Biochemist: This site on a PqqD family protein mixes acidic side chains with a nonpolar patch between helices. How does a nanobody cover the greasy part without stranding charges away from water?

The target: MKQIANDRKITKSGNHVETLVDDEIVLMHIDSGKFFSLSETSRRMWELLGEHDTLPSLVDAMAAEYEVKRGQCEAELTSVLLDLQERTLVTVS

The starting nanobody: DVQLQASGGGSVQAGGSLRLSCVASQNISRFIVLGWYRQVPGSQRERVALISRASTDYAGSVEGRFTISRDNAKNSIYLQMNNLKPEDSAVYYCRADNFNSYWGQGTQVTVSS

Backbone model:
């Protein structure tokens, strides 16, 4: 089971261009030219990455903002962050 | 797998009301944000109304006329549309969002003057 250690830093890779399509943020990976659409909650998570660079901090912020259970938020957020890491849109260091 | 089924569209004269329903195949308490969007052919899809446990949000063009609500027991969200205008004519879509996005099939709303 893939996880993100609590003390790792999660940052935007910078390998992307952002644009707005159909009222959604779309990331285009510079090297591959592939597109990845961010849902409303993923868009908000993406915006918060500039203020929060660890999984616990990001989960706390998202769970508080949306008033959702921390455990569920952590599980879903971990999944999407690992997907973004696989796509080289975020770096976990 | 998440499936969303939207219904309740139809034709109505300006000033009328419609209520849209969207039923989810899973417990809607699993989603962080639920919402309604609409699209006119040839235009981009636009956000109409969002609901989370913390708040609701409305597009300015519908504020005061439309109300989003949810019923967890029925796995449903609703859009009450009052004082409808011809410019509200569109295909309306429901959406569920927990970092992944799930869309319903649209329901047509047509408002005649």
């Amino acid at each position: 089971m893939k996880q993100i250690a609590n003390d790792r830093k999660i940052t935007k890779s910078g390998n992307h261009v952002e644009t707005l399509v159909d009222d959604e943020i779309v990331l285009m990976h510079i090297d591959s030219g592939k597109f990845f659409s961010l849902s409303e909650t993923s868009r908000r998570m993406w915006e918060l990455l500039g203020e929060h660079d660890t999984l616990p901090s990001l989960v706390d912020a998202m769970a508080a903002e949306y008033e959702v259970k921390r455990g569920q938020c952590e599980a879903e957020l971990t999944s999407v962050l690992l997907d973004l890491q696989e796509r080289t849109l975020v770096t976990v260091s | 797998d998440v499936q969303l089924q939207a219904s309740g569209g139809g034709s109505v004269q300006a000033g009328g009301s419609l209520r849209l329903s969207c039923v989810a195949s899973q417990n809607i308490s699993r989603f962080i944000v639920l919402g309604w969007y609409r699209q006119v052919p040839g235009s981009q899809r636009e956000r109409v109304a969002l609901i989370s446990r913390a708040s609701t949000d409305y597009a300015g063009s519908v504020e005061g006329r439309f109300t989003i609500s949810r019923d967890n027991a029925k796995n449903s969200i609703y859009l009450q549309m009052n004082n409808l205008k011809p410019e509200d004519s569109a295909v309306y879509y429901c959406r569920a969002d927990n970092f992944n996005s799930y869309w319903g099939q649209g329901t047509q709303v047509t408002v005649s003057s």

Structural biologist: Every structure and outcome here is a computed prediction, not a measurement. Numbering runs sequentially along each chain, not by an antibody scheme.

Biochemist: Take R30Y+F99D. The binder's Arg30 makes a backbone hydrogen bond with target Gln72, and its Phe99 lies among target Met45, Met62, Leu77 and Val80. What happens to binding strength?

Structural biologist: Predicted strength falls sharply, and no reliable pose emerges. A carboxylate in that nonpolar pocket is probably costly, though Tyr30 may contribute.

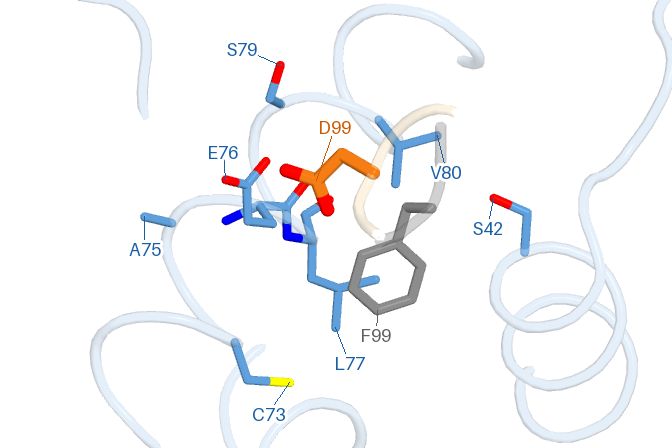
F99D on the earlier pose near target Glu76, Leu77 and Val80, with the old side chain gray, the new orange and target residues blue. Each close-up shows one of several predicted models, with close polar atoms joined by dashes; the discussion ignores those that don't recur across predictions.

Biochemist: In S29D+L34F, the binder's Ser29 grazes target Gln72 and its Leu34 has no lasting contact. Does this mutant bind more tightly?

Structural biologist: Yes, it is predicted to, and it becomes the working design. The contacts are essentially unchanged and don't explain the gain.

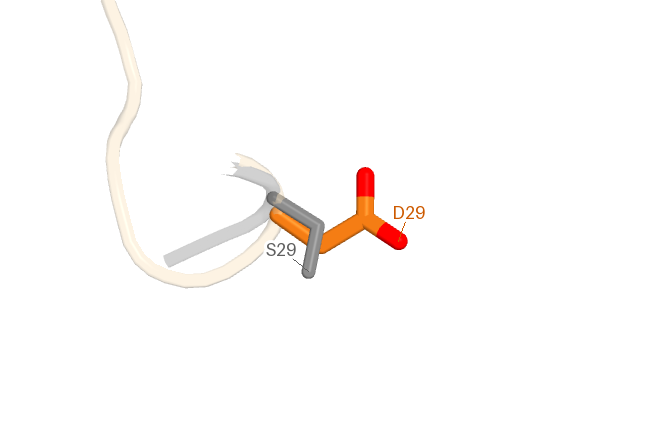
S29D, with no target residue near enough to draw.

Biochemist: Consider I32E+S52Y+R95Q. Binder Ile32 rests on target Thr41, Tyr66 and Val68, Ser52 brushes target Tyr66, and Arg95 pairs with target Glu24. How does it compare?

Structural biologist: Far worse in the prediction, with no dependable pose. Putting charge on a nonpolar surface and removing a salt bridge could both hurt.

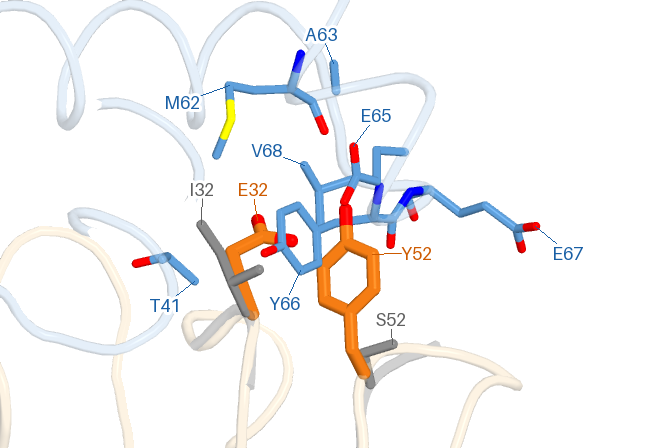
I32E and S52Y on the earlier pose, near target Thr41, Tyr66 and Val68.

Biochemist: In L50S+A54W+N100Q, the binder's residues touch target Glu40, Glu67 and, faintly, Ser39, respectively. Is recognition compromised?

Structural biologist: Yes, severely, as modelled. Binder Trp54 keeps its contact and Gln100 makes a backbone hydrogen bond with target Ser39, but Ser50 loses touch and binder Val33 leaves target Thr41 and Tyr66. The lost packing may outweigh the new bond.

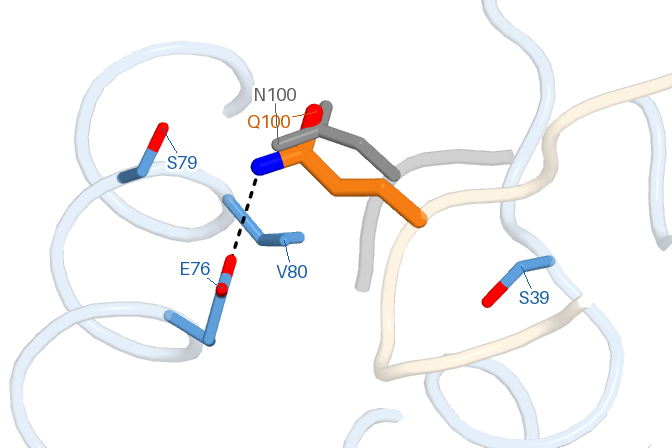
N100Q near target Ser39, Glu76 and Val80.

Biochemist: I32Y+S101G changes binder Ile32, on target Thr41, Tyr66 and Val68, and Ser101, which skims target Ser39. Is that beneficial?

Structural biologist: Yes, binding is predicted to improve, and both edits are kept. Tyr32 retains the old contacts, reaches target Cys73 and hydrogen-bonds to target Glu76, while Gly101 stays marginal. The ring probably fills the surface better, though it isn't tested alone.

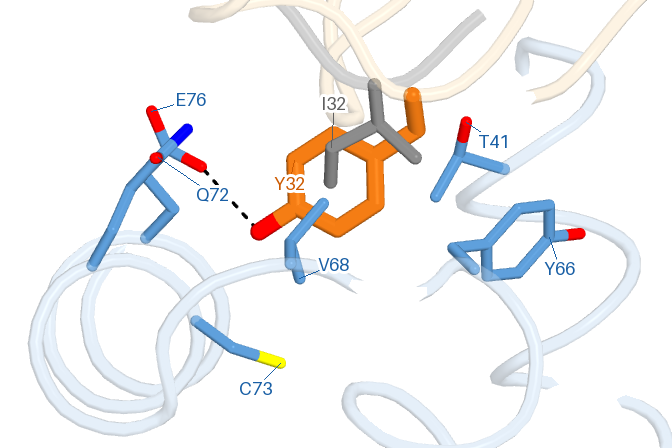
I32Y among target Thr41, Tyr66, Val68, Cys73 and Glu76.

Biochemist: Now R30N+R53Y+D97E. Binder Arg30 bonds with target Gln72 and Arg53 leans on target Glu67. Binder Asp97 hydrogen-bonds to target Ser39 and Thr41 and the backbone of Glu40 and Thr41. What is the effect?

Structural biologist: Computed binding drops steeply, and the pose shifts. Asn30 loses contact, Tyr53 bonds to the backbone of target Ile30, Asp31 and Gly33, and Glu97 lands on target Val17. Aspartate seems suited to capping the helix that starts near target Glu40, and glutamate may be too long.

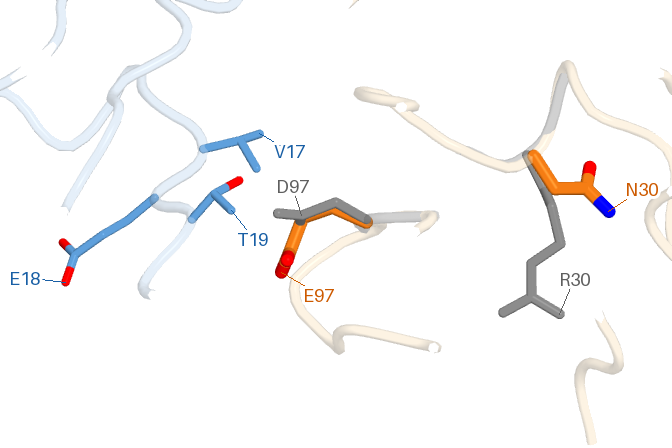
D97E and R30N, with the old binder laid onto the new pose, near target Val17, Glu18 and Thr19.

Biochemist: With R30K+Y32W+F99L, binder Arg30 bonds with target Gln72, Tyr32 spans target Tyr66 to Glu76, and Phe99 reaches target Met45 and Met62 in the pocket. Is the mutant tighter than the working design?

Structural biologist: Yes, by prediction, and all these edits carry forward. Lys30 keeps the backbone bond. Leu99 gives up the methionines but holds target Leu77 and Val80, while Trp32 loses the hydrogen bond to target Glu76 and picks up Met62. The larger ring may take space the smaller leucine frees.

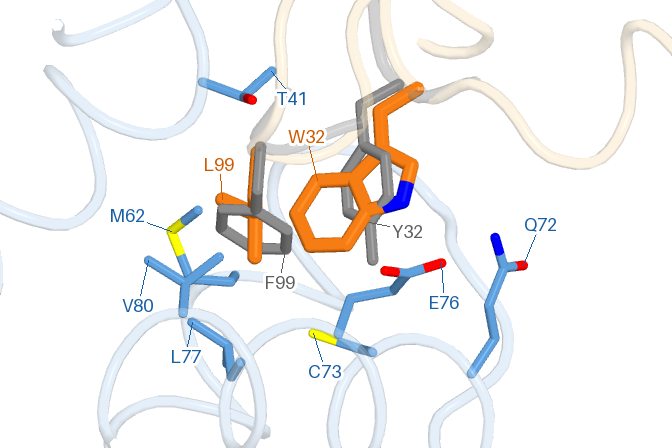
F99L and Y32W among target Thr41, Met62, Cys73, Leu77 and Val80.

Biochemist: V33Q+R95Y+D97L replaces binder Val33, against target Thr41 and Tyr66, Arg95, paired with target Glu24, and the capping Asp97. How does it fare?

Structural biologist: It is expected to bind far worse, and no pose is convincing. Leucine cannot accept the helix's hydrogen bonds and tyrosine cannot form a salt bridge, so either could be responsible.

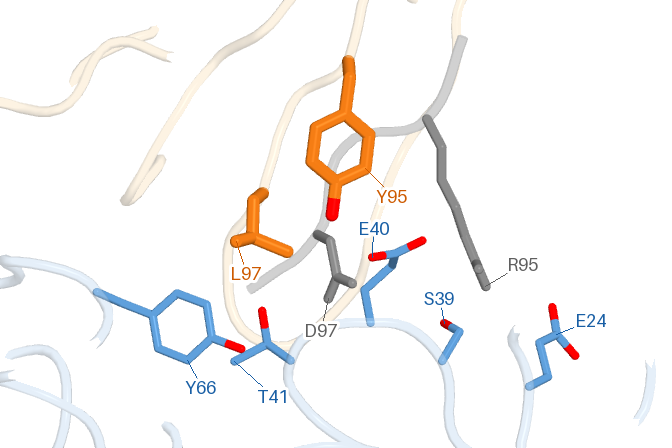
D97L and R95Y near target Glu24, Ser39, Glu40 and Thr41.

Biochemist: In K30R+L50M+L99G, binder Lys30 bonds with target Gln72, Leu50 touches target Glu40, and Leu99 occupies the pocket. Does recognition suffer?

Structural biologist: Yes, the model has it weakening. Arg30 adds a salt bridge to target Glu76, but Met50 loses contact. Gly99 keeps the backbone bonds to target Ser39, Thr41 and Ser42 without any packing, which suggests those bonds cannot replace a filled pocket.

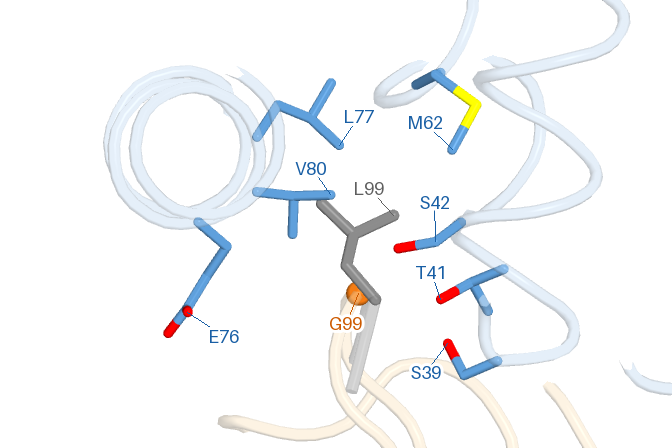
L99G near target Thr41, Met62, Leu77 and Val80.

Biochemist: For K30Q+A54R, binder Lys30 has its backbone bond with target Gln72, and Ala54 sits against target Glu67. Does engagement benefit?

Structural biologist: No, predicted binding is about the same, so the working design stays. Gln30 keeps the bond and Arg54 forms a salt bridge with target Glu67. Water may blunt that pairing, or lost framework bonds to target Asp23 and Glu40 may offset it.

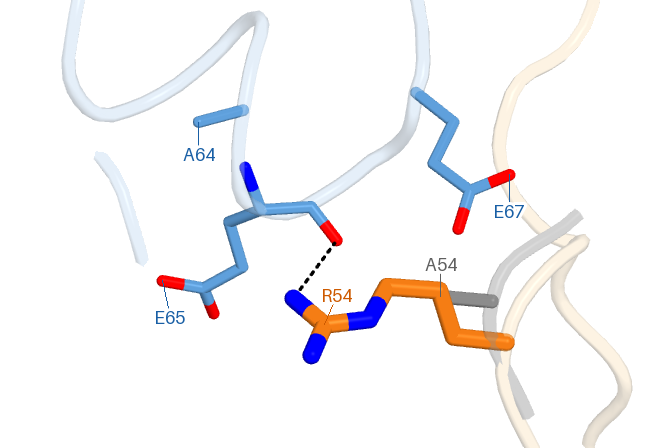
A54R near target Ala64, Glu65 and Glu67.

Biochemist: V33Y+D97N alters binder Val33, on target Thr41 and Tyr66, and Asp97, at the helix start. What does it do to binding strength?

Structural biologist: The prediction is a large decrease, with no trustworthy pose. Asparagine has aspartate's size but lacks the charge that complements a helix's amino end. Tyr33 may also crowd its neighbors.

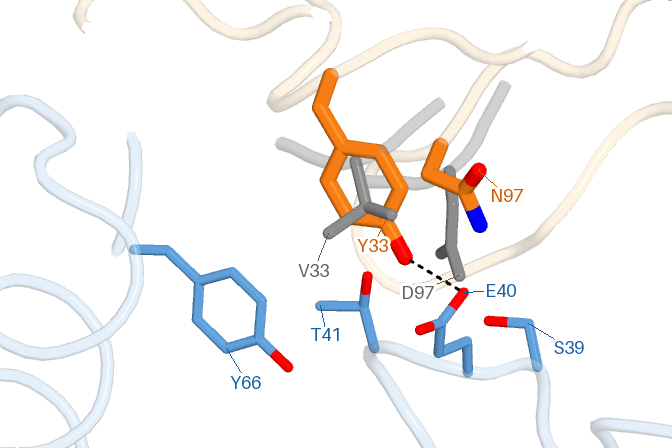
D97N and V33Y near target Ser39, Glu40, Thr41 and Tyr66.

Biochemist: And L50V+D97E+L99Y? Binder Leu50 meets target Glu40, Asp97 caps the helix, and Leu99 lies on target Leu77 and Val80. Any tighter?

Structural biologist: No, much weaker as computed. Val50 keeps its contact and Tyr99 reaches target Met62, but backbone bonds to target Ser39 and Ser42 vanish. Glu97 loses the bond to target Glu40's backbone, and binder Arg95 loses its salt bridge. The longer side chains probably unseat the loop.

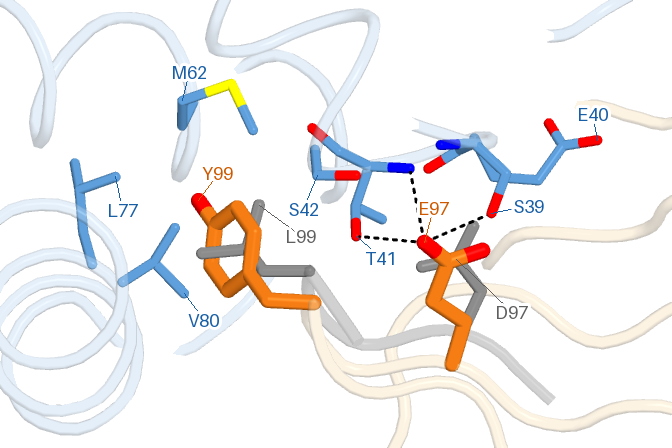
L99Y and D97E near target Ser39, Thr41, Met62 and Leu77.

Biochemist: In W32F+N98D, binder Trp32 covers target Met62, Tyr66, Cys73 and Glu76, and Asn98 hydrogen-bonds to that same glutamate. How does it measure up?

Structural biologist: Its modelled binding is far worse. Phe32 keeps its packing except on target Glu76, and Asp98 puts a negative charge beside that acid. Repulsion is the likely culprit, though the smaller ring may contribute.

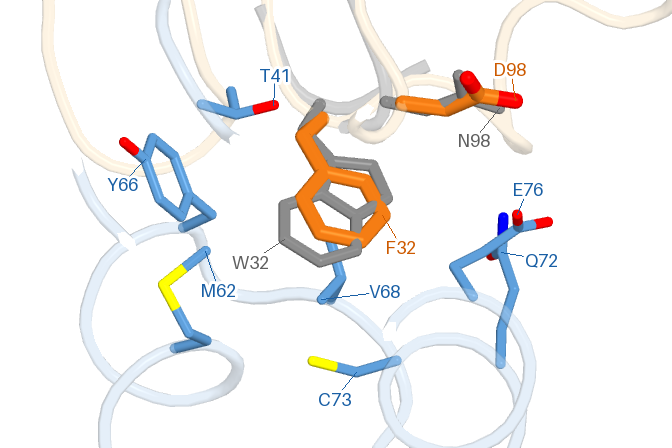
W32F and N98D near target Met62, Tyr66, Cys73 and Glu76.

Biochemist: W32I+R53H+R95A changes binder Trp32 on the nonpolar patch, Arg53 against target Glu67, and Arg95 opposite target Glu24. Is recognition impaired?

Structural biologist: Yes, badly in the prediction, which finds no firm pose. Isoleucine served at the start, but beside binder Phe99. With Leu99 it may leave a gap, and the salt bridging group at 95 is gone too.

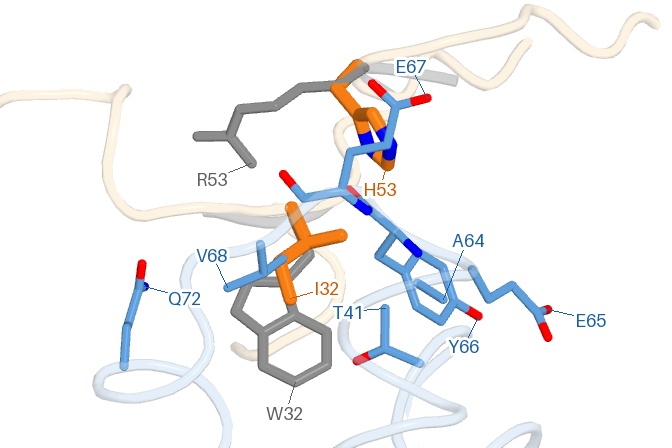
W32I and R53H on the earlier pose, near target Tyr66, Glu67 and Val68.

Biochemist: W32T+R53K also swaps binder Trp32, on target Met62 and Tyr66, and Arg53, on target Glu67. Does it help?

Structural biologist: No, it is predicted to be very detrimental, and the pose is uncertain. Lysine preserves the charge, so suspicion falls on threonine, probably too small and polar for the patch.

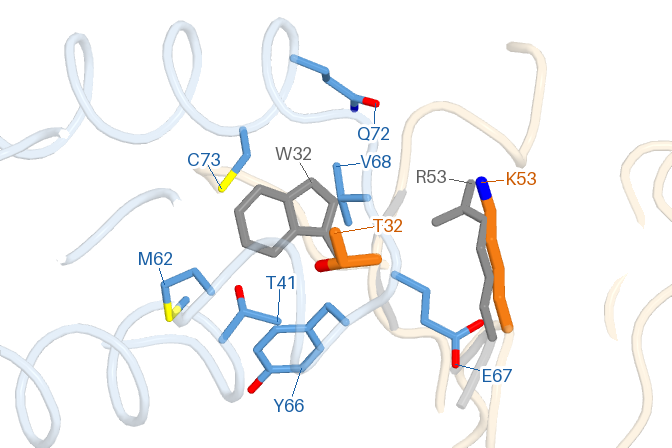
W32T and R53K on the earlier pose, near target Met62, Tyr66 and Glu67.

Biochemist: With D97P+L99R, the binder's Asp97 bonds to target Ser39 and Thr41, and its Leu99 nestles against target Leu77 and Val80. What is the impact?

Structural biologist: Expected binding plunges, with no credible pose. Proline offers no side-chain acceptor for the helix, and arginine brings charge to a greasy pocket. Either might suffice.

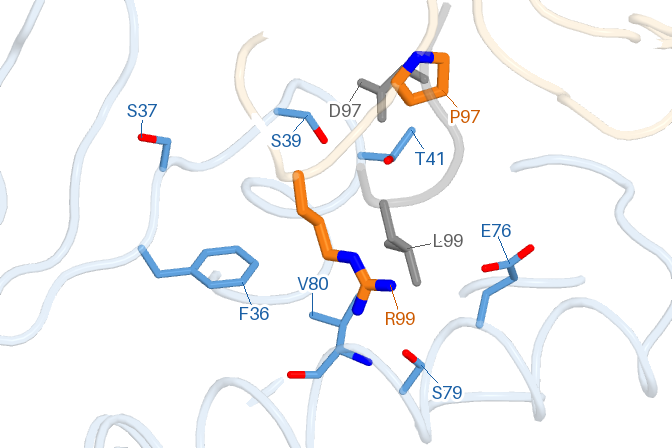
L99R and D97P on the earlier pose, near target Ser39, Thr41 and Val80.

Biochemist: In V33G+A54D+G101S, binder Val33 touches target Thr41 and Tyr66, Ala54 meets target Glu67, and Gly101 grazes target Ser39. Is binding tighter?

Structural biologist: No, it is predicted to be far weaker, without a settled pose. Gly33 removes packing and Asp54 would face an acid, both plausible causes. Ser101 was tolerated at the start.

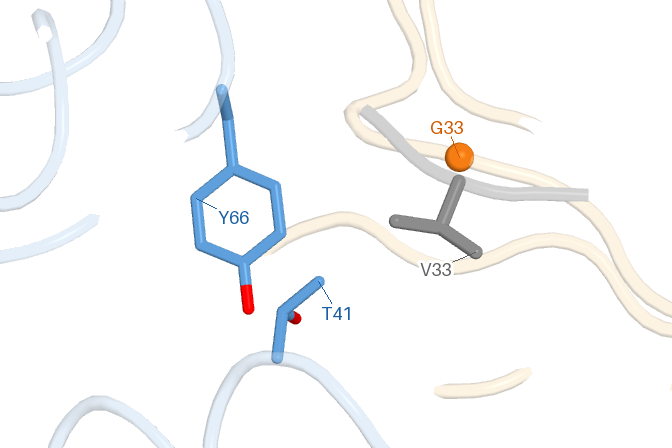
V33G on the earlier pose, near target Thr41 and Tyr66.

Biochemist: Which design is best overall?

Structural biologist: The one carrying S29D+R30K+I32W+L34F+F99L+S101G. Its interface is confidently modelled, and its predicted binding is far better than the start's.

Its sequence: DVQLQASGGGSVQAGGSLRLSCVASQNIDKFWVFGWYRQVPGSQRERVALISRASTDYAGSVEGRFTISRDNAKNSIYLQMNNLKPEDSAVYYCRADNLNGYWGQGTQVTVSS

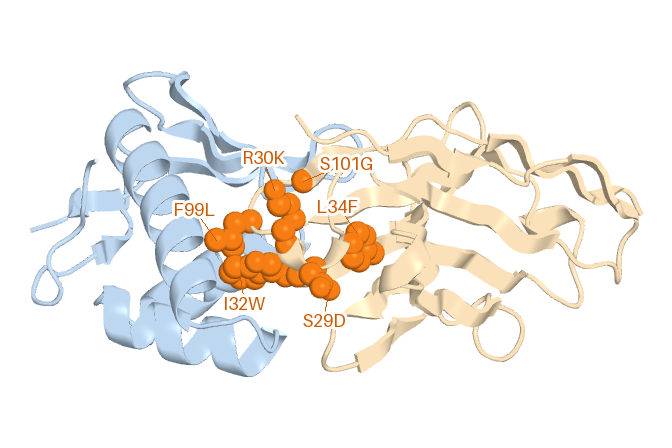
The final complex, with the target pale blue, the binder pale orange and side chains that differ from the start as orange spheres.

Biochemist: So what does this target want?

Structural biologist: The predictions favor a large aromatic at binder position 32, over target Met62, Tyr66 and Val68, paired with leucine at 99 against target Leu77 and Val80. They favor keeping the binder's Asp97 at the helix start, Arg95 opposite target Glu24, neutral Asn98 beside target Glu76, and compact Val33 and Leu50 for packing. Binder position 30 seems more tolerant, and added salt bridges bring no evident gain.

They disfavor charged or tiny residues at 32 and 99, acids facing the target's acids, and even conservative replacements of Asp97. Because the edits come in groups, each of these preferences is an inference.